# Designing a minibinder for the copper chaperone PCu(A)C

The target is the copper chaperone PCu(A)C from Archangiaceae.

Target sequence: MRGDSVRSLASLLLVVLPGGCGFREGTEPSHAKAAPVRVERARARVTPAQVGAVYFSLVNGTPQADRLLSAESPDATRVELHEVVAREDVLSMVAHPEGFPIPAEGRVELVPGGKHLMLYNVQASGSGINLLLRFEKAGPVRLNVPLLAADEDGR

Starting binder: DTEIIKFPFEGQLIIVRIQPDKDDPKNYAVDFEFEDGRIVVTKVPKTQIRKFIQDFPIYVVSAIKAEQ

Computed backbone of the complex, before any changes:
């Protein structure tokens, strides 16, 4: 009596059977609904002073150039688009209020030592930082950004 | 032996000095010197110094907040 009642729903969830039918040509829409700009490898570092940086890749799969215009977070009081520029023994942090251009069928990298989002007064939880990115063409994109461990490389 | 990085930010020039920590040879001492003469010091393990420099903006801004 015990085994049969417990397993019935689990067996139906093995409708993973359609997994073997991943090639459902003609019935499954291709990537027509895929976001025109994808956000990849998002990660954040936050200091004990509640100052943070967010890094990611923006991948534009469309034939039209786009632009990251702005970002905001419910977990921070301010988010700014910045770039580190190195020249000899000077590191400058340059604000980009105009945003970051994203080439048609190209990508832009936000990485330590380069372009990044600067976050102020961060109240991060163990589940990461919530972001809203606003693109000129692609519109709003929401994501959760995991925190880097203290010893983890942010590259 | 001492690395100096100049960091212009919000109308001032912040001088950052990175040198071996005299008290612990496994660390660097990192000094943030502001134009008013205040200095904020932090210690960074030698194995972490590259990551520290790559994330420099958040550590500079954090040092400014520590003065406030």
């Amino acid at each position: 009596m015990r085994g049969d009642s417990v397993r019935s729903l689990a067996s139906l969830l093995l409708v993973v059977l359609p997994g073997g039918c991943g090639f459902r040509e003609g019935t499954e829409p291709s990537h027509a609904k895929a976001a025109p700009v994808r956000v990849e490898r998002a990660r954040a570092r936050v200091t004990p002073a509640q100052v943070g940086a967010v890094y990611f890749s923006l991948v534009n799969g469309t034939p039209q150039a786009d632009r990251l215009l702005s970002a905001e977070s419910p977990d921070a009081t301010r988010v700014e688009l910045h770039e580190v520029v190195a020249r000899e023994d000077v590191l400058s942090m340059v604000a980009h209020p105009e945003g970051f251009p994203i080439p048609a069928e190209g990508r832009v990298e936000l990485v330590p030592g380069g372009k990044h989002l600067m976050l102020y007064n961060v109240q991060a939880s163990g589940s990461g930082i919530n972001l809203l990115l606003r693109f000129e063409k692609a519109g709003p994109v929401r994501l959760n950004v995991p925190l880097l461990a203290a010893d983890e490389d942010g590259r | 032996d001492t690395e100096i990085i100049k960091f212009p930010f919000e109308g001032q020039l912040i001088i950052v000095r990175i040198q071996p920590d005299k008290d612990d040879p496994k660390n660097y001492a990192v000094d943030f010197e502001f134009e008013d003469g205040r200095i904020v010091v932090t210690k960074v393990p030698k194995t972490q110094i590259r990551k520290f420099i790559q994330d420099f903006p958040i550590y500079v801004v954090s040092a400014i907040k520590a003065e406030q």

Every structure and outcome here reflects a computed view of the interface, not a laboratory measurement.

## The binder's first strand and helix

Q: Evaluate Phe56→Gly: is the predicted binder better, worse or equivalent?

A: Far worse. Phe56, in the binder's helix, rests against target Leu91, whereas glycine keeps no lasting contact. Removing the whole side chain probably leaves a cavity and makes the helix more flexible.

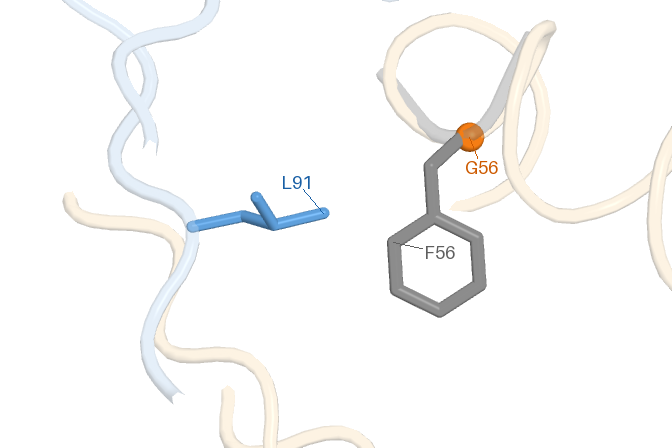
Phe56→Gly near target Leu91, with the old side chain in gray, the new residue in orange and the target in blue. In every panel, a dashed line is a polar contact in that particular model; the text counts only contacts that most of the models share.

Q: Would Ile5→Ser + Tyr59→Glu be a stronger or weaker candidate for binding?

A: Much weaker, by prediction. Binder Ile5, on the strand, touches target Leu91, and binder Tyr59, on the helix, lies against target Thr47. The variant cannot be placed reliably on the target. Lost hydrophobic packing at either position could be responsible.

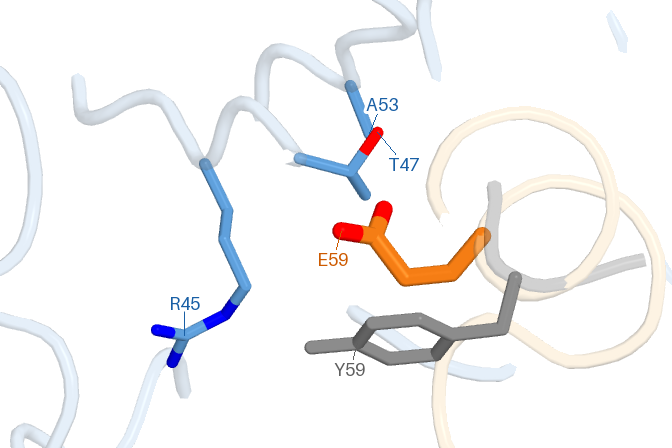
Tyr59→Glu, overlaid on the earlier design's pose, with target Arg45, Thr47 and Ala53.

Q: If Phe7→Arg + Phe56→Leu were made, would you expect a stronger or weaker binder?

A: Far weaker in the model. Both binder phenylalanines contact target Leu91, and Phe7 also reaches target Met93. No dependable binding arrangement emerges after the change. A charged arginine seems ill suited to this nonpolar patch, though the step does not separate the mutations.

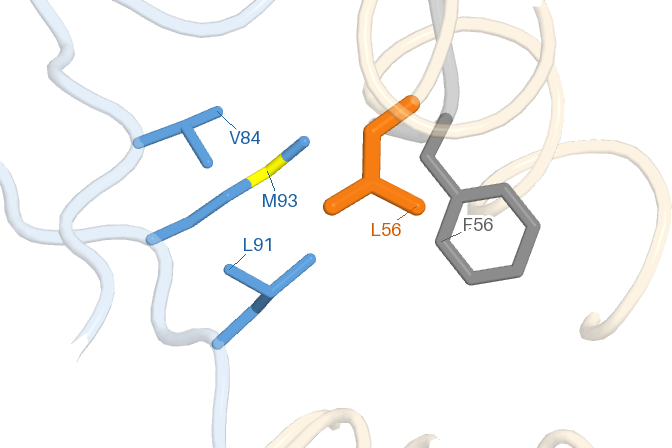
Phe56→Leu with target Val84, Leu91 and Met93.

Q: How does Phe9→Arg + Pro57→Arg rate: better, worse or equivalent?

A: Predicted binding is far worse. Binder Phe9 meets target Met93, while binder Pro57 nestles against target Val84, Met93 and His116. With the arginines, the binder's placement becomes uncertain. Long, charged side chains probably fit poorly where nonpolar rings sit around Met93.

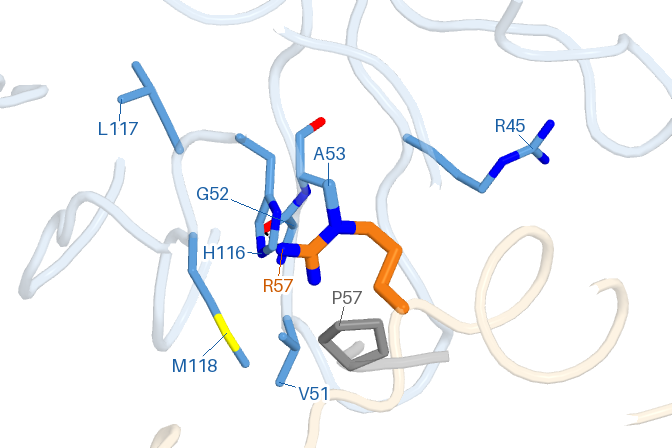
Pro57→Arg with target residues including Arg45, Val51, His116 and Met118.

Q: Would Pro8→Lys make a stronger or weaker candidate?

A: Stronger, the prediction suggests, and it becomes the current lead. Binder Pro8 touches target Val90 and Ser92. Lysine keeps the Ser92 contact and forms backbone hydrogen bonds with the backbone of target Leu91 and Met93. Proline lacks the amide hydrogen used in strand pairing, so the benefit probably comes from the backbone more than the charge. Binder Phe9 also gains target His82, while binder Lys6 loses its backbone bond and packing with target Asp89, and binder Phe56 leaves target Leu91.

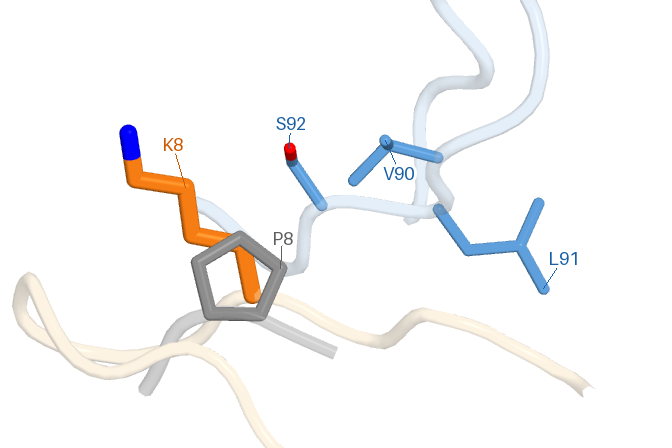
Pro8→Lys with target Val90, Leu91 and Ser92.

Q: If Phe9→Leu + Ser62→Trp were made, would binding be stronger or weaker?

A: Much weaker, as modelled. Leucine at binder position 9 keeps target Met93 but loses His82. On the helix, tryptophan trades the serine's hydrogen bond to target Thr47 for contact with Ala49. New contacts elsewhere, with target Ala150 and Val84, apparently do not compensate.

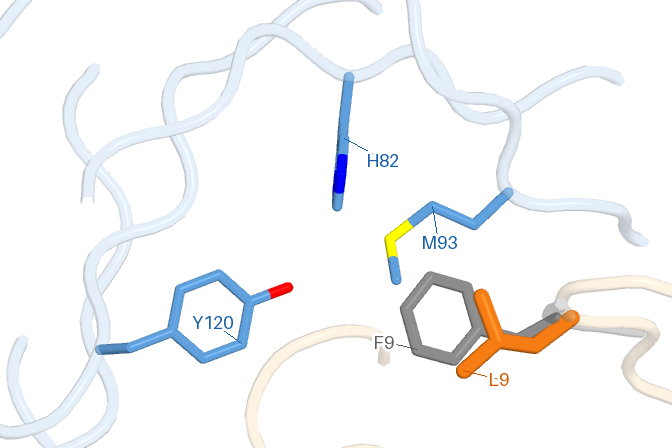
Phe9→Leu with target His82, Met93 and Tyr120.

Q: Evaluate Phe9→Met + Ser62→Thr: better, worse or equivalent?

A: A worse predicted binder. Methionine likewise holds target Met93 without reaching His82. Threonine, despite its hydroxyl, touches target Ala49 instead of bonding to Thr47, and binder Lys65 loses its hydrogen bond to target Asn121. The aromatic ring, the small serine or both may matter, since these steps change them together.

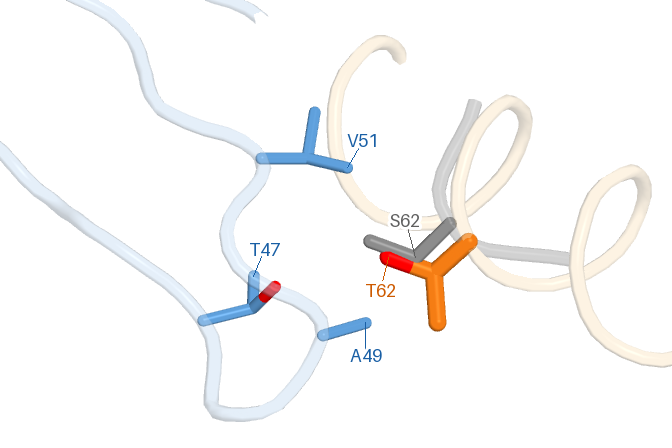
Ser62→Thr with target Thr47, Ala49 and Val51.

## Around target Arg45 and the Ala150 loop

Q: Would Lys51→Asn + Gln54→Gly be a stronger or weaker candidate?

A: Stronger, by prediction, and both helix mutations join the current lead. Binder Lys51 lies against target Asp151 and Glu152; asparagine instead contacts target Arg45 and hydrogen bonds to the Glu152 backbone. Binder position 54 exchanges a hydrogen bond to target Asp153 for a backbone bond with Gly113. Elsewhere, binder Pro57 gains target Val84 and binder Val61 loses target Met118. Smaller, neutral residues may help the helix settle beside the positive Arg45, but neither mutation can be credited alone.

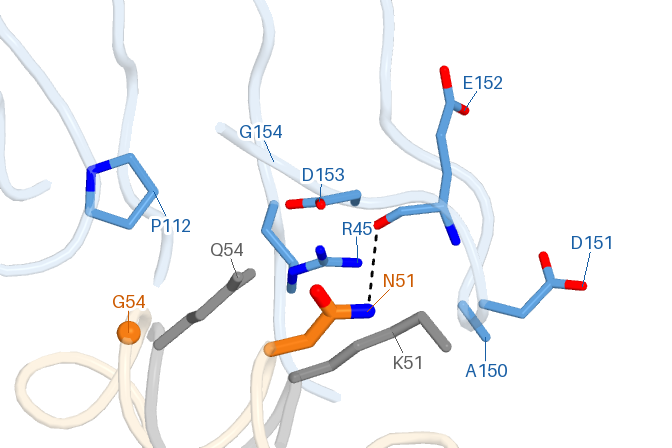
Lys51→Asn + Gln54→Gly with target Arg45, Pro112 and the loop from Ala150 to Gly154.

Q: With Gln48→Asp, would you expect a stronger or weaker binder?

A: Neither; predicted binding is comparable, and the current lead stays. Gln48, on the binder's helix, rests on target Ala150. The shorter aspartate only grazes Ala150 and Asp151, suggesting that little depends on this contact.

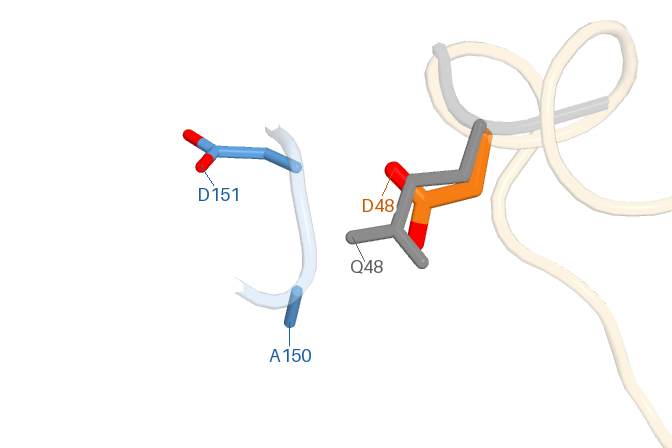
Gln48→Asp with target Ala150 and Asp151.

Q: Is Gln48→Met better, worse or equivalent?

A: Equivalent in the model, so glutamine remains. Methionine keeps the contact with target Ala150 and extends it to Asp151. Extra nonpolar contact with this acidic loop seems to offer little.

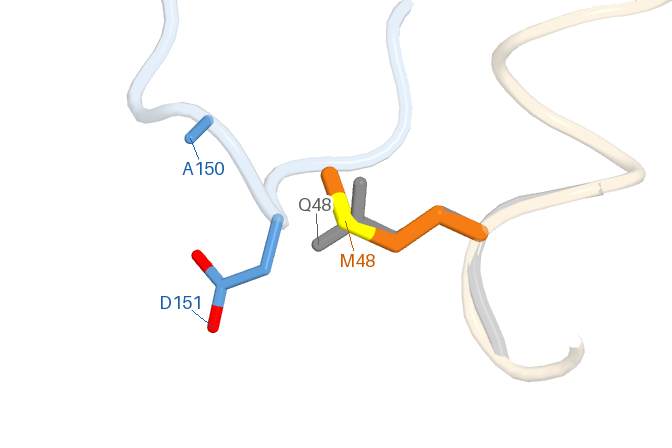
Gln48→Met, with the earlier binder overlaid on the new pose, beside target Ala150 and Asp151.

Q: Would Asp55→Pro + Ile58→Glu be a stronger or weaker candidate?

A: Far weaker, the model suggests. Binder Asp55 forms a salt bridge with target Arg45 and a hydrogen bond with Tyr55; proline makes neither and may distort the helix. Binder Ile58 sits among target Arg45, Thr47, Val51, Gly52, Ala53 and Met118. Glutamate gains a hydrogen bond to Tyr55 but loses Val51, Gly52 and Met118. Binder Asn51 and Gly54 also lose hydrogen bonds while binder Thr47 and Gln48 find new contacts, suggesting that the helix shifts.

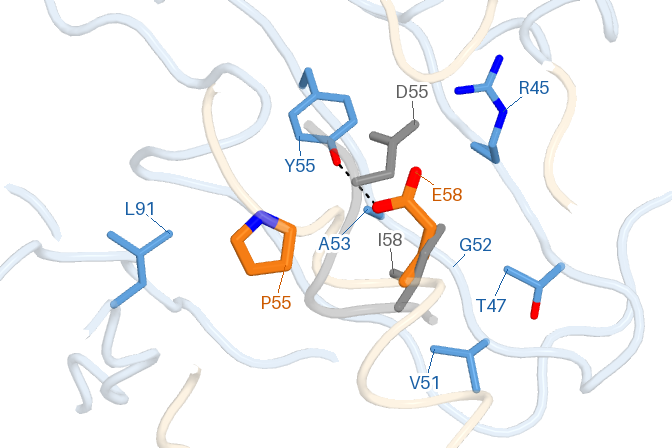
Asp55→Pro + Ile58→Glu with target residues including Arg45, Val51, Ala53 and Tyr55.

Q: If Lys6→Tyr + Gln48→Phe were made, would the binder be stronger or weaker?

A: Neither, by prediction, and the pair is set aside. Tyrosine gives up binder Lys6's salt bridge to target Asp89 but preserves the Val90 contact and the backbone bond to Leu91. Binder position 48 moves from target Ala150 to Arg45. The salt bridge may be dispensable, or the effects may cancel.

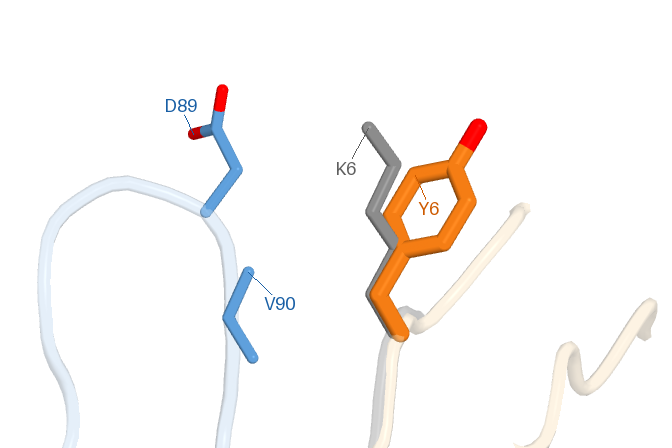
Lys6→Tyr with target Asp89 and Val90.

## Along the helix and the paired strand

Q: Evaluate Phe56→Leu + Glu67→Val: better, worse or equivalent?

A: A better predicted binder, and both mutations enter the current lead. Neither helix position holds a consistent target contact before or after, so contacts do not explain the gain. Leucine, unlike glycine, favors helices and retains hydrophobic bulk, which may support the fold. Its acceptance here points toward Phe7→Arg as the problem in the earlier pairing, although the surrounding sequence differs.

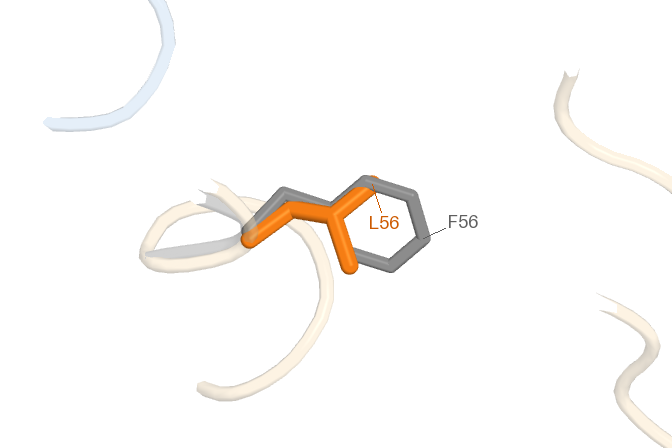
Phe56→Leu, with no target residue near enough to be drawn.

Q: Would Phe7→Leu be a stronger or weaker candidate?

A: Neither; modelled binding seems equivalent, and Phe7 stays. Leucine keeps target Met93 but loses Leu91. Binder Val60 now also reaches Met93, and binder Lys8 shifts its packing from target Ser92 to Val90. The interface appears able to adjust around a smaller hydrophobic residue.

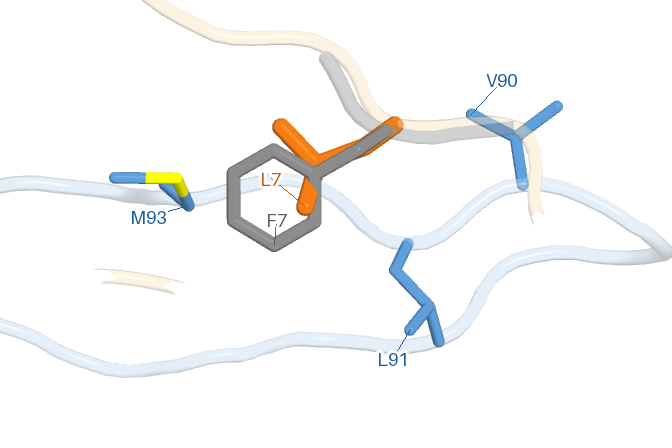
Phe7→Leu with target Val90, Leu91 and Met93.

Q: With Glu3→Ile + Lys8→Met, would you expect stronger or weaker binding?

A: Neither; the prediction is comparable, leaving the current lead unchanged. Binder position 3 has no persistent target contact in either form. Methionine reproduces lysine's backbone bonds to target Leu91 and Met93 and its contact with Ser92, supporting the idea that position 8 works mainly through its backbone.

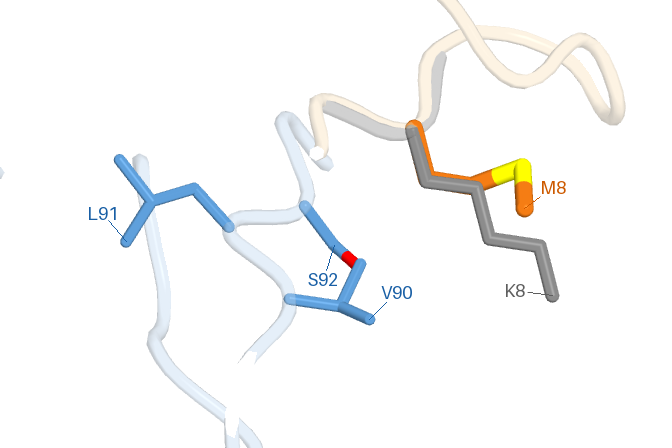
Lys8→Met with target Val90, Leu91 and Ser92.

Q: How does Ile58→Lys + Lys65→Tyr rate: better, worse or equivalent?

A: Predicted binding is worse. Lysine at binder position 58 retains much of isoleucine's packing but loses target Met118 and brings a positive charge close to Arg45. Tyrosine at binder position 65 leans on target Val51, giving up hydrogen bonds to Asn121 and the Ala49 backbone. Repulsion and lost polar contacts may both contribute.

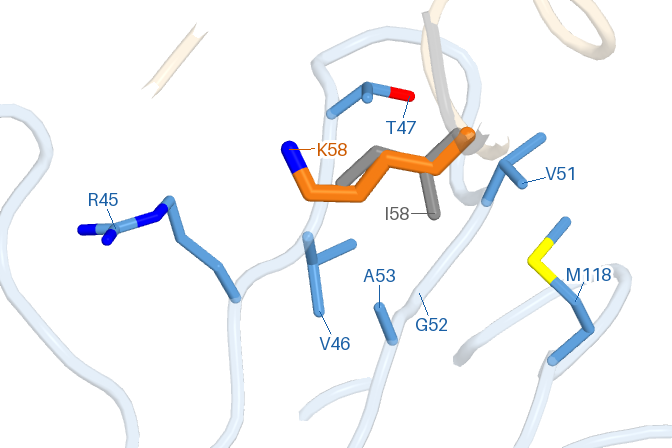
Ile58→Lys with target residues including Arg45, Thr47, Val51 and Met118.

## The whole interface

The best design carries Pro8→Lys + Lys51→Asn + Gln54→Gly + Phe56→Leu + Glu67→Val and is predicted to be a far better binder than the start, with a confidently modelled interface.

Final sequence: DTEIIKFKFEGQLIIVRIQPDKDDPKNYAVDFEFEDGRIVVTKVPKTQIRNFIGDLPIYVVSAIKAVQ

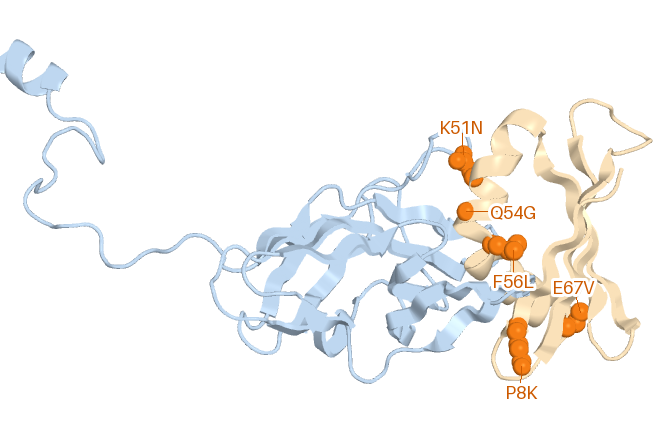
The final complex, with the target in pale blue, the binder in pale orange and side chains that differ from the start as orange spheres.

The predictions favor a binder strand that pairs with target Leu91 and Met93 through the backbone at positions 6 and 8. Lysine or methionine serves at 8, where proline does less well. Hydrophobic side chains at binder positions 5, 7 and 9 cover the same target residues, with phenylalanine at 9 also reaching His82.

On the helix, they favor Pro57 against target Val84, Met93 and His116, Ile58 in the patch around target Val51 and Met118, and Asp55 paired with target Arg45 and Tyr55. Binder Ser62 and Lys65 supply hydrogen bonds. Asn51 with Gly54, and Leu56 with Val67, are favored as pairs, while binder position 48 tolerates varied chemistry.

The predictions argue against glycine at binder position 56. On the less direct evidence of combined mutations, they also disfavor proline at 55, serine at 5, larger residues at 62, and charges at the packing positions 7, 9, 57, 58 and 59.